Shaping an antibody against a bacterial STAS domain

The surface this antibody Fv covers, on a bacterial STAS domain-containing protein, is a largely polar patch of helices with adjoining loop residues and a little strand. All structures here are computed, and every change in binding is a prediction rather than a measurement.

Target: MLKITTHADLERVTLELEGRVTGPWVEELKACWQRAASGNQQVGVILKEVTFVDEAGRKLLADMYRQRVTLAGAGCMTKAIIEEIIRGENLWRHISKK

Starting binder: VH: EVQLQQPGPVLVKPGPSVKISCKASGFTFTDYYIHWVKQSHGKSLEWIGLVDPYFDEIYYNQQFKGKATLTVDTSSSTAYMDLNSLTSEDSAVYYCTRNRGGLSLLSVWGTGTTVTVSS VL: QIVLTQSPALMAASPGEKVTITCSVSSSSSFSYLHWYQQKSETSPKPWIYGTSNLASGVPVRFSGSGSGTSYSLTISSMEAEDAATYYCQQNYNDTVTFGGGTKLEIK

This is the structural model for those sequences.
């Protein structure tokens, strides 16, 4: 189960995640992101209490990062997941430019 | 306050190139993608391509590869489009416009630059 | 790859009439969003409706947007003279942008 809490102000929309980013919850997160990202605000995602992210969830978070969504983690495991995603995306961009 | 400033109309001859500027003000230039759009008289809007000044990445509509060259100068917050090998088919209004990301609206549009290619 | 087909290409409406403009997308994507822009003669397009159904700043509440998948619409509940303009739909797909052909709406 994934809990998604949305915080918004005039300049930013932040999605706070708690639980597991798996199965149907990946599609729920994607829908939340699409709504947040369609406007003109900066979008951020905070992996506050996320214990697991499956392959589809990792791909979705990578897609978000590619579109300038900020990703942050509250603990060691979530920070490691984010760093792995950012490193993989930065490597892909380097290879693609060459 | 937030604006994309483009030059006024230009009249050019077939053959050489023209470079159109798009100067951003009132926002952080590297926070946005800058797009270029062509509008021929009596026709719809055609997307030319985009530049991402943050990642230094450029994406072209395949129909405009080789015709348009997109560049940026982040120190002056200015995007450029160079149109080469000009023909009468290049006569149009050219807009620059910005968005935050791949899903977002094109939120601010330049005033447009009318290019007229005449013999 | 994506083609946006607007219908009708040209229409007229009397003051007070309900107006509906449609935009069909040649195939659905995983991110089914559609934006609308208003363009009046001699001016740049203006954001009008974003994310399918959200009104841009300053847009009158008589405008609404709806749709999903491959079928989207812009509706004016009661036509006013100032609504005469050309309306374009637009979708983002895989870092590309595609516009519809436009619907020219005239007041009659």
């Amino acid at each position: 189960m994934l809990k998604i809490t949305t915080h918004a102000d005039l300049e930013r929309v932040t999605l706070e995640l708690e639980g597991r980013v798996t199965g149907p919850w990946v599609e729920e997160l994607k829908a939340c992101w699409q709504r947040a990202a369609s406007g003109n605000q900066q979008v951020g995602v905070i992996l506050k209490e996320v214990t697991f992210v499956d392959e589809a969830g990792r791909k979705l978070l990578a897609d978000m990062y590619r579109q300038r969504v900020t990703l942050a983690g509250a603990g060691c495991m979530t920070k490691a997941i984010i760093e792995e995603i950012i490193r993989g995306e930065n490597l892909w961009r380097h290879i693609s430019k060459k | 306050e937030v604006q994309l400033q483009q030059p006024g109309p230009v009249l050019v001859k077939p053959g050489p190139s023209v470079k159109i500027s798009c100067k951003a003000s009132g926002f952080t230039f590297t926070d946005y993608y800058i797009h270029w759009v062509k509008q021929s008289h009596g026709k719809s809007l055609e997307w030319i391509g985009l530049v991402d000044p943050y990642f230094d990445e450029i994406y072209y509509n395949q129909q405009f590869k080789g015709k348009a060259t997109l560049t940026v100068d982040t120190s002056s917050s200015t995007a450029y489009m160079d149109l080469n090998s000009l023909t009468s088919e290049d006569s149009a209004v050219y807009y620059c416009t910005r968005n935050r990301g791949g899903l977002s609206l094109l939120s601010v549009w330049g005033t447009g630059t009318t290019v007229t290619v005449s013999s | 790859q994506i083609v946006l087909t607007q219908s009708p290409a040209l229409m007229a409406a009397s003051p007070g009439e309900k107006v509906t403009i449609t935009c069909s997308v040649s195939s659905s994507s995983s991110f089914s969003y559609l934006h609308w822009y208003q363009q009046k003669s001699e001016t740049s397009p203006k954001p009008w409706i974003y994310g399918t159904s959200n009104l841009a700043s300053g847009v009158p509440v008589r405008f609404s947007g709806s749709g999903s998948g491959t079928s989207y619409s812009l509706t004016i509940s009661s036509m006013e003279a100032e609504d005469a303009a050309t309306y374009y739909c637009q979708q983002n797909y895989n870092d590309t942008v595609t516009f519809g052909g436009g619907t020219k709406l005239e007041i009659k």

H: and L: mark the binder's heavy and light chains, and unprefixed residues belong to the target. Numbering runs sequentially along each chain, without an antibody numbering scheme. Each step is compared with the baseline, the best design so far.

Step 1. Should we expect aspartate in place of H:Tyr54 to leave binding intact, or change it? Result: change it, for the worse, in the prediction. This CDR-H2 tyrosine lies against Arg68, and the variant has no reliable pose. An acid near arginine sounds attractive, but it may be a poor substitute for a broad ring.

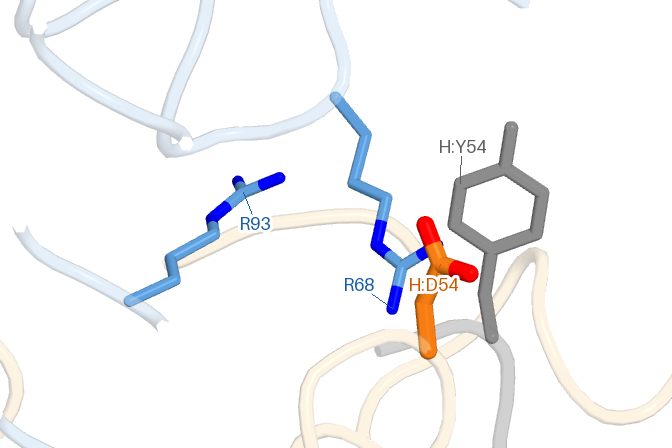
Aspartate in place of H:Tyr54 near Arg68 and Arg93, with the old side chain gray, the new one orange and target residues blue. In every panel, a dashed line is a polar contact in that particular model; some don't hold up in repeat predictions, and the text doesn't count them.

Step 2. Does glutamine in place of H:Ser104 reduce predicted affinity? Result: yes, it reduces it. The CDR-H3 serine only grazes Ala37, Ser38 and Gly39. The variant cannot be placed with confidence, perhaps because a longer side chain lacks room here.

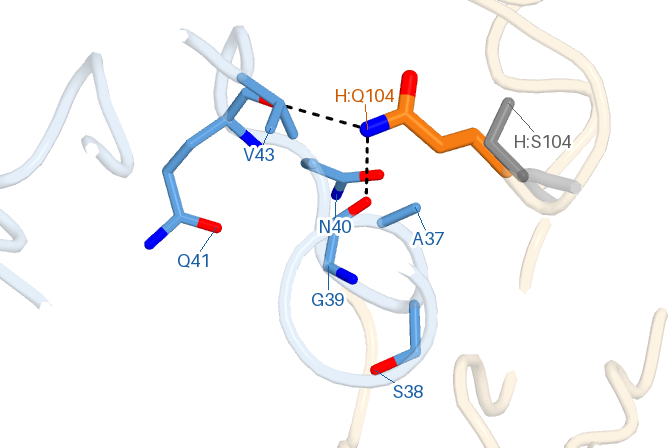
Glutamine in place of H:Ser104, beside Ala37, Ser38 and Gly39.

Step 3. Is phenylalanine in place of L:Tyr50 a gain, a loss or neutral for binding? Result: a predicted loss. This framework tyrosine rests on Gly39, and without its hydroxyl the pose becomes uncertain. The contacts do not explain why.

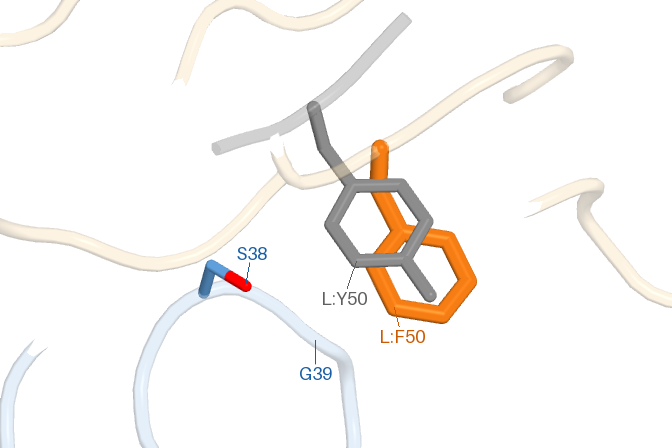
Phenylalanine in place of L:Tyr50, beside Ser38 and Gly39.

Step 4. If only improvements make the cut, does arginine in place of H:Gly102 qualify? Result: it qualifies; predicted binding goes up, and this becomes the baseline. The CDR-H3 glycine makes a backbone hydrogen bond to Gln67, whereas arginine packs against that residue. H:Ser104 settles on Ser38, while H:Tyr54 leaves Arg68 and H:Leu105 leaves Gly39. The added packing may outweigh the like charge of nearby Arg66.

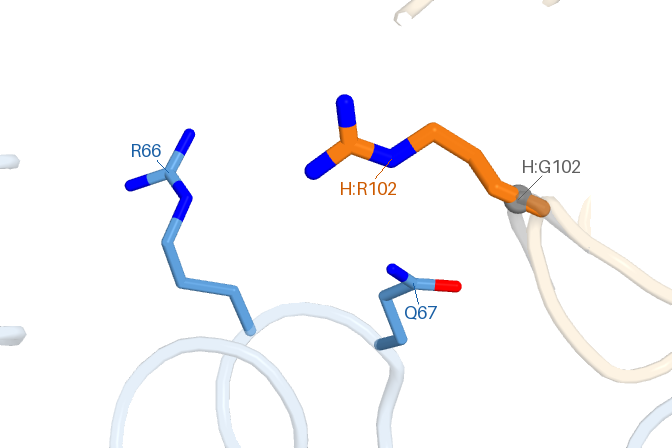
Arginine in place of H:Gly102, with Arg66 and Gln67.

Step 5. Should we expect tyrosine in place of H:Glu57 to preserve binding, or alter it? Result: alter it, with weaker binding predicted. The CDR-H2 glutamate lies against Arg93 and forms a salt bridge with it. The variant yields no dependable pose, plausibly because tyrosine cannot offset the positive charge here.

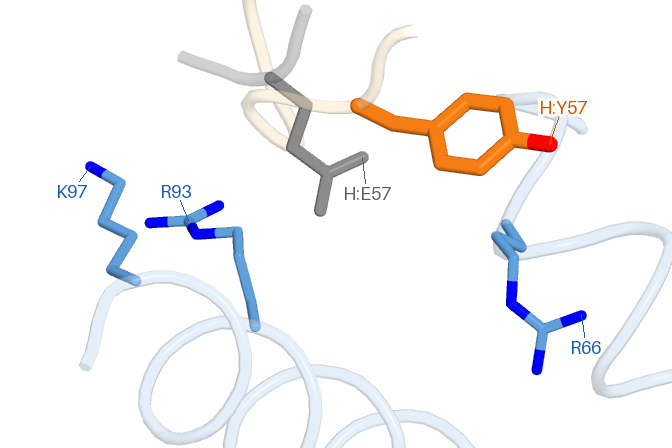
Tyrosine in place of H:Glu57, near Arg66, Arg93 and Lys97.

Step 6. Does phenylalanine in place of H:Tyr33 lower predicted affinity? Result: no, it raises it, and the mutation joins the baseline. The CDR-H1 tyrosine by now only brushes Arg66, Gln67 and Arg68, while phenylalanine packs against the latter two. Dropping the hydroxyl may let the ring sit closer.

H:Tyr54 also gains hydrogen bonds to Asn90 and, through backbone, to Arg93, against which it now packs. The H:Glu57 salt bridge to Arg93 goes, as do backbone hydrogen bonds between H:Asp31 and Arg68 and between H:Phe55 and Lys97.

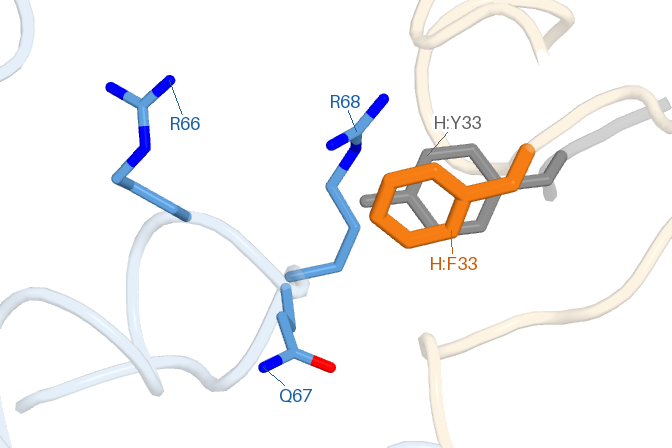
Phenylalanine in place of H:Tyr33, with Arg66, Gln67 and Arg68.

Step 7. Does glutamate in place of H:Arg100 count as gain, loss or neutral? Result: a large predicted loss. This CDR-H3 arginine lies along Gln42 and hydrogen bonds to it. The variant has no trustworthy pose, suggesting that this spot suits a long, positive hydrogen bond donor over a shorter acid.

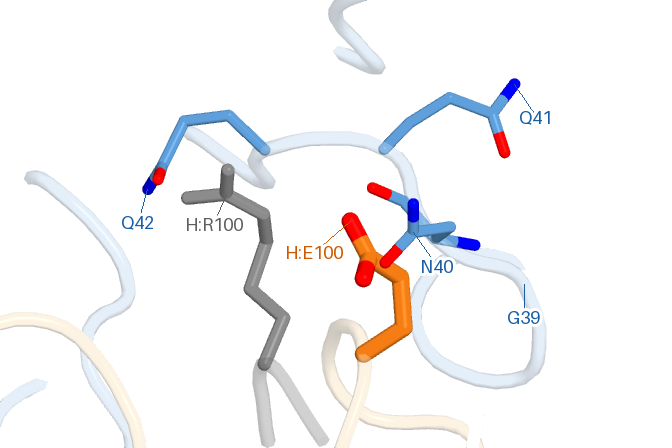
Glutamate in place of H:Arg100, laid onto the earlier pose near Asn40, Gln41 and Gln42.

Step 8. Do glycine in place of H:Asp56 and threonine in place of H:Glu57 together qualify as an improvement? Result: they don't; predicted binding goes down. H:Asp56 only skims Lys97, and glycine makes no lasting contact. H:Glu57, now salt-bridged to Arg66, gives way to a threonine that hardly reaches Trp92. Losing that bridge is a plausible cause, though the mutations' effects cannot be separated.

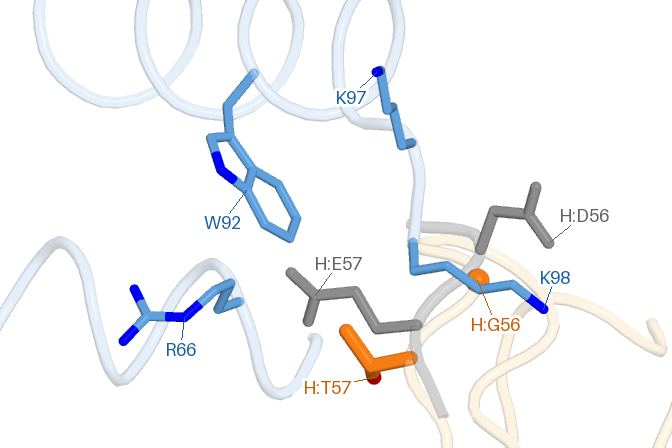
Glycine in place of H:Asp56 and threonine in place of H:Glu57, near Arg66, Trp92 and Lys97.

Step 9. Should we expect glutamate in place of H:Phe55, with glutamine in place of H:Arg100, to leave binding intact? Result: no, the prediction is much worse. The CDR-H2 phenylalanine nestles among Tyr65, Arg66, Glu89 and Arg93, and the arginine bonds to Gln42. No convincing pose emerges, and either the missing ring or the altered charges could be responsible.

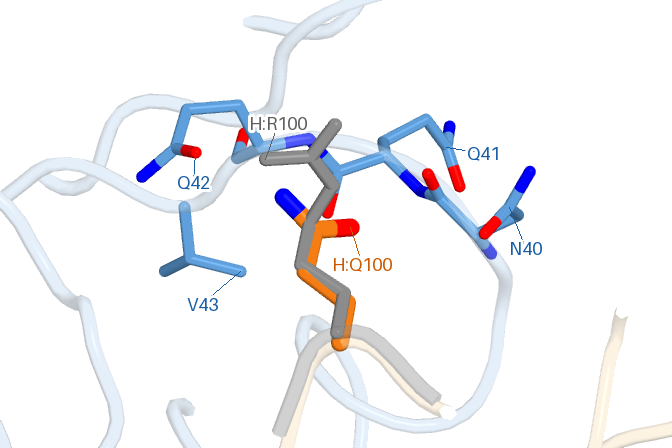
Glutamine in place of H:Arg100, laid onto the earlier pose near Asn40, Gln41 and Gln42.

Step 10. Does isoleucine in place of L:His35 reduce predicted affinity? Result: no, it leaves it about as is, and the baseline stands. The CDR-L1 histidine presses on Ser38, which isoleucine scarcely meets. L:Tyr50 picks up packing on Ser38, perhaps compensating, while H:Phe55 loses Glu89 and L:Tyr33 loses Arg35.

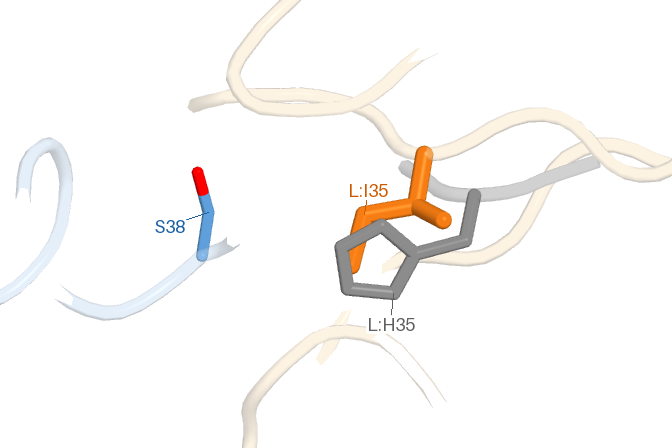
Isoleucine in place of L:His35, beside Ser38.

Step 11. Is glutamine in place of H:Asp52 a gain, a loss or neutral? Result: a predicted loss. The CDR-H2 aspartate's salt bridge to Arg68 becomes simple packing. Arg68 finds other partners in H:Asp31 (a salt bridge), H:Tyr54 and H:Arg100, but H:Arg100 gives up its bond to Gln42. These substitutes apparently fall short of the original charge pair.

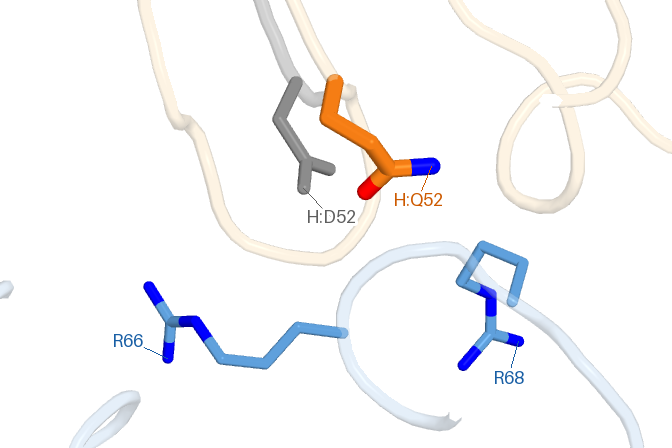
Glutamine in place of H:Asp52, with Arg66 and Arg68.

Step 12. Does valine in place of H:Phe55 earn a place among the improvements? Result: it doesn't; predicted binding falls sharply. The ring spans Tyr65, Arg66, Glu89 and Arg93, and with valine the pose is unresolved. Valine is hydrophobic too, so size and flatness probably matter, which also fits step 9.

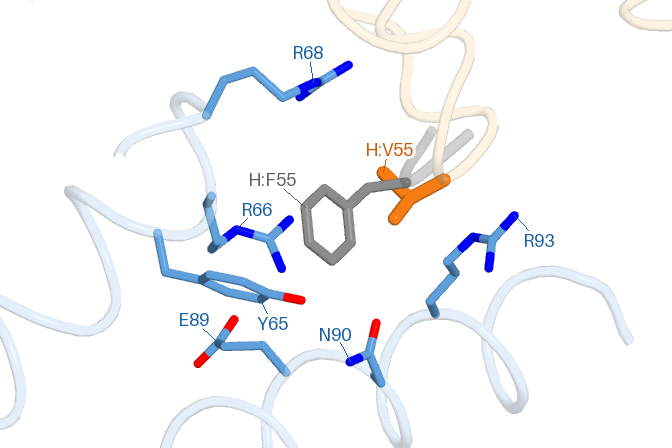
Valine in place of H:Phe55, laid onto the earlier pose near Tyr65, Arg66, Glu89 and Arg93.

Step 13. Should we expect lysine in place of H:Arg100 to leave binding intact, or change it? Result: leave it essentially intact, in the prediction, so the baseline keeps arginine. Lysine retains the hydrogen bond and packing with Gln42. Alongside the glutamate and glutamine variants, this suggests that a long, positive side chain is what counts.

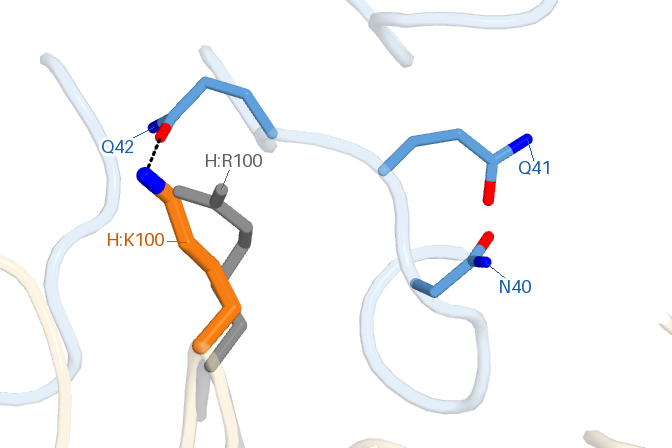
Lysine in place of H:Arg100, with Asn40, Gln41 and Gln42.

Step 14. Does phenylalanine in place of H:Leu103 weaken predicted affinity? Result: no, it raises it greatly, giving a new baseline. At this stage the CDR-H3 leucine contacts Gln34 and Ala37, and phenylalanine reaches Trp33 as well. H:Arg100 gains packing on Asn40 and Gln41, and H:Leu105 on Asn40. The larger ring likely fills this helical patch better and helps seat the loop.

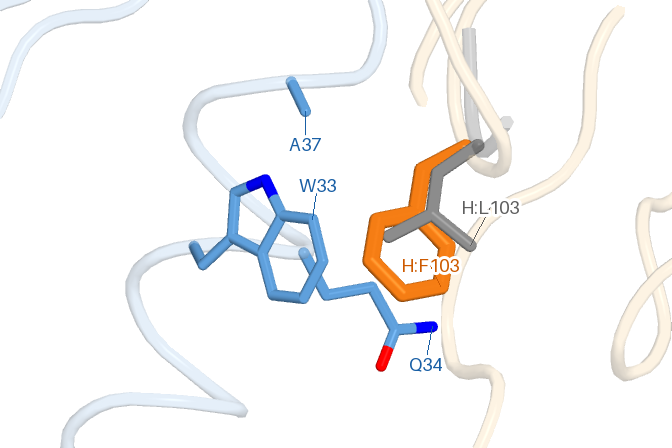
Phenylalanine in place of H:Leu103, against Trp33, Gln34 and Ala37.

Step 15. Is glycine in place of H:Arg98 a gain, a loss or neutral? Result: neutral in the prediction, and it is not carried forward. This CDR-H3 arginine has only a glancing contact with Asn40, and glycine has no steady one. L:Phe31 gains Ala31, while H:Glu57 loses Trp92 and H:Arg100 loses Gln41. The side chain seems peripheral to binding.

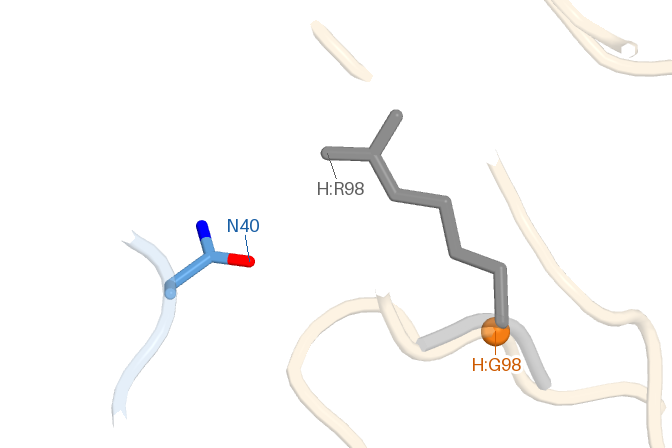
Glycine in place of H:Arg98, near Asn40.

Step 16. Do proline in place of H:Leu105 and asparagine in place of L:Tyr50 together make the cut? Result: they do; predicted binding goes up, and both enter the baseline. Proline keeps the CDR-H3 leucine's packing on Asn40 but loses Gly39 and the backbone hydrogen bond with Ser38. Asparagine only grazes Ser38, Gly39 and Asn40, where tyrosine rests on the first two.

H:Ser104 now hydrogen bonds to the Ala37 backbone, and L:Gly51 pairs backbone to backbone with Ser38, although H:Glu57 loses Trp92 and H:Arg100 its Gln42 bond. Smaller side chains may let the backbones approach, but neither mutation can be credited alone.

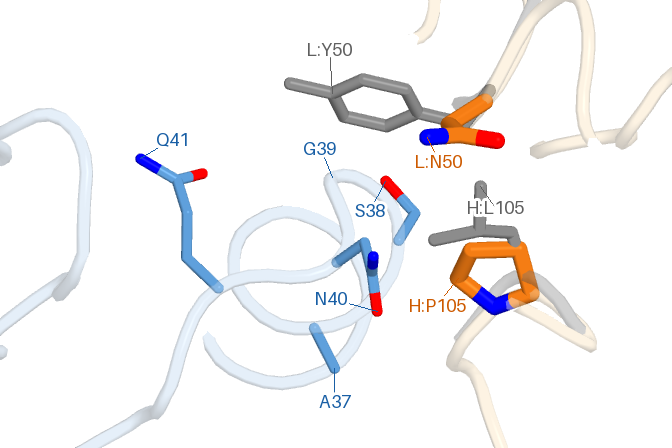
Proline in place of H:Leu105 and asparagine in place of L:Tyr50, along the stretch from Ala37 to Gln41.

The best design overall comes from step 16, carrying H:Phe33, H:Arg102, H:Phe103, H:Pro105 and L:Asn50. Its modelled interface is confident, and it is predicted to bind far better than the start.

Final binder: VH: EVQLQQPGPVLVKPGPSVKISCKASGFTFTDYFIHWVKQSHGKSLEWIGLVDPYFDEIYYNQQFKGKATLTVDTSSSTAYMDLNSLTSEDSAVYYCTRNRGRFSPLSVWGTGTTVTVSS VL: QIVLTQSPALMAASPGEKVTITCSVSSSSSFSYLHWYQQKSETSPKPWINGTSNLASGVPVRFSGSGSGTSYSLTISSMEAEDAATYYCQQNYNDTVTFGGGTKLEIK

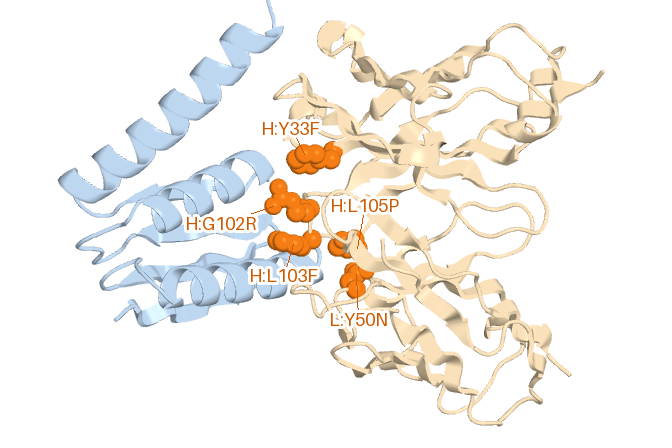
The final complex, target pale blue and binder pale orange, with side chains that differ from the start as orange spheres.

What does this target want? The predictions favor aromatic rings at H:103 against Trp33, Gln34 and Ala37, at H:55 between Tyr65, Arg66, Glu89 and Arg93, and at H:33 against Gln67 and Arg68, with tyrosine at H:54 reaching Asn90 and Arg93. They favor acids at H:52 and H:57, facing Arg68 and Arg66. H:100 suits arginine or lysine beside Asn40 to Gln42, and H:102 suits arginine, which in the final model forms a salt bridge with Asp63. Near Ser38, they favor serine at H:104 and the pairing of H:Pro105 with L:Asn50.

The changes to avoid, on these predictions, are shrinking the CDR-H2 rings, removing the salt-bridging acids, reversing the charge at H:100, lengthening H:104 to glutamine and putting phenylalanine at L:50.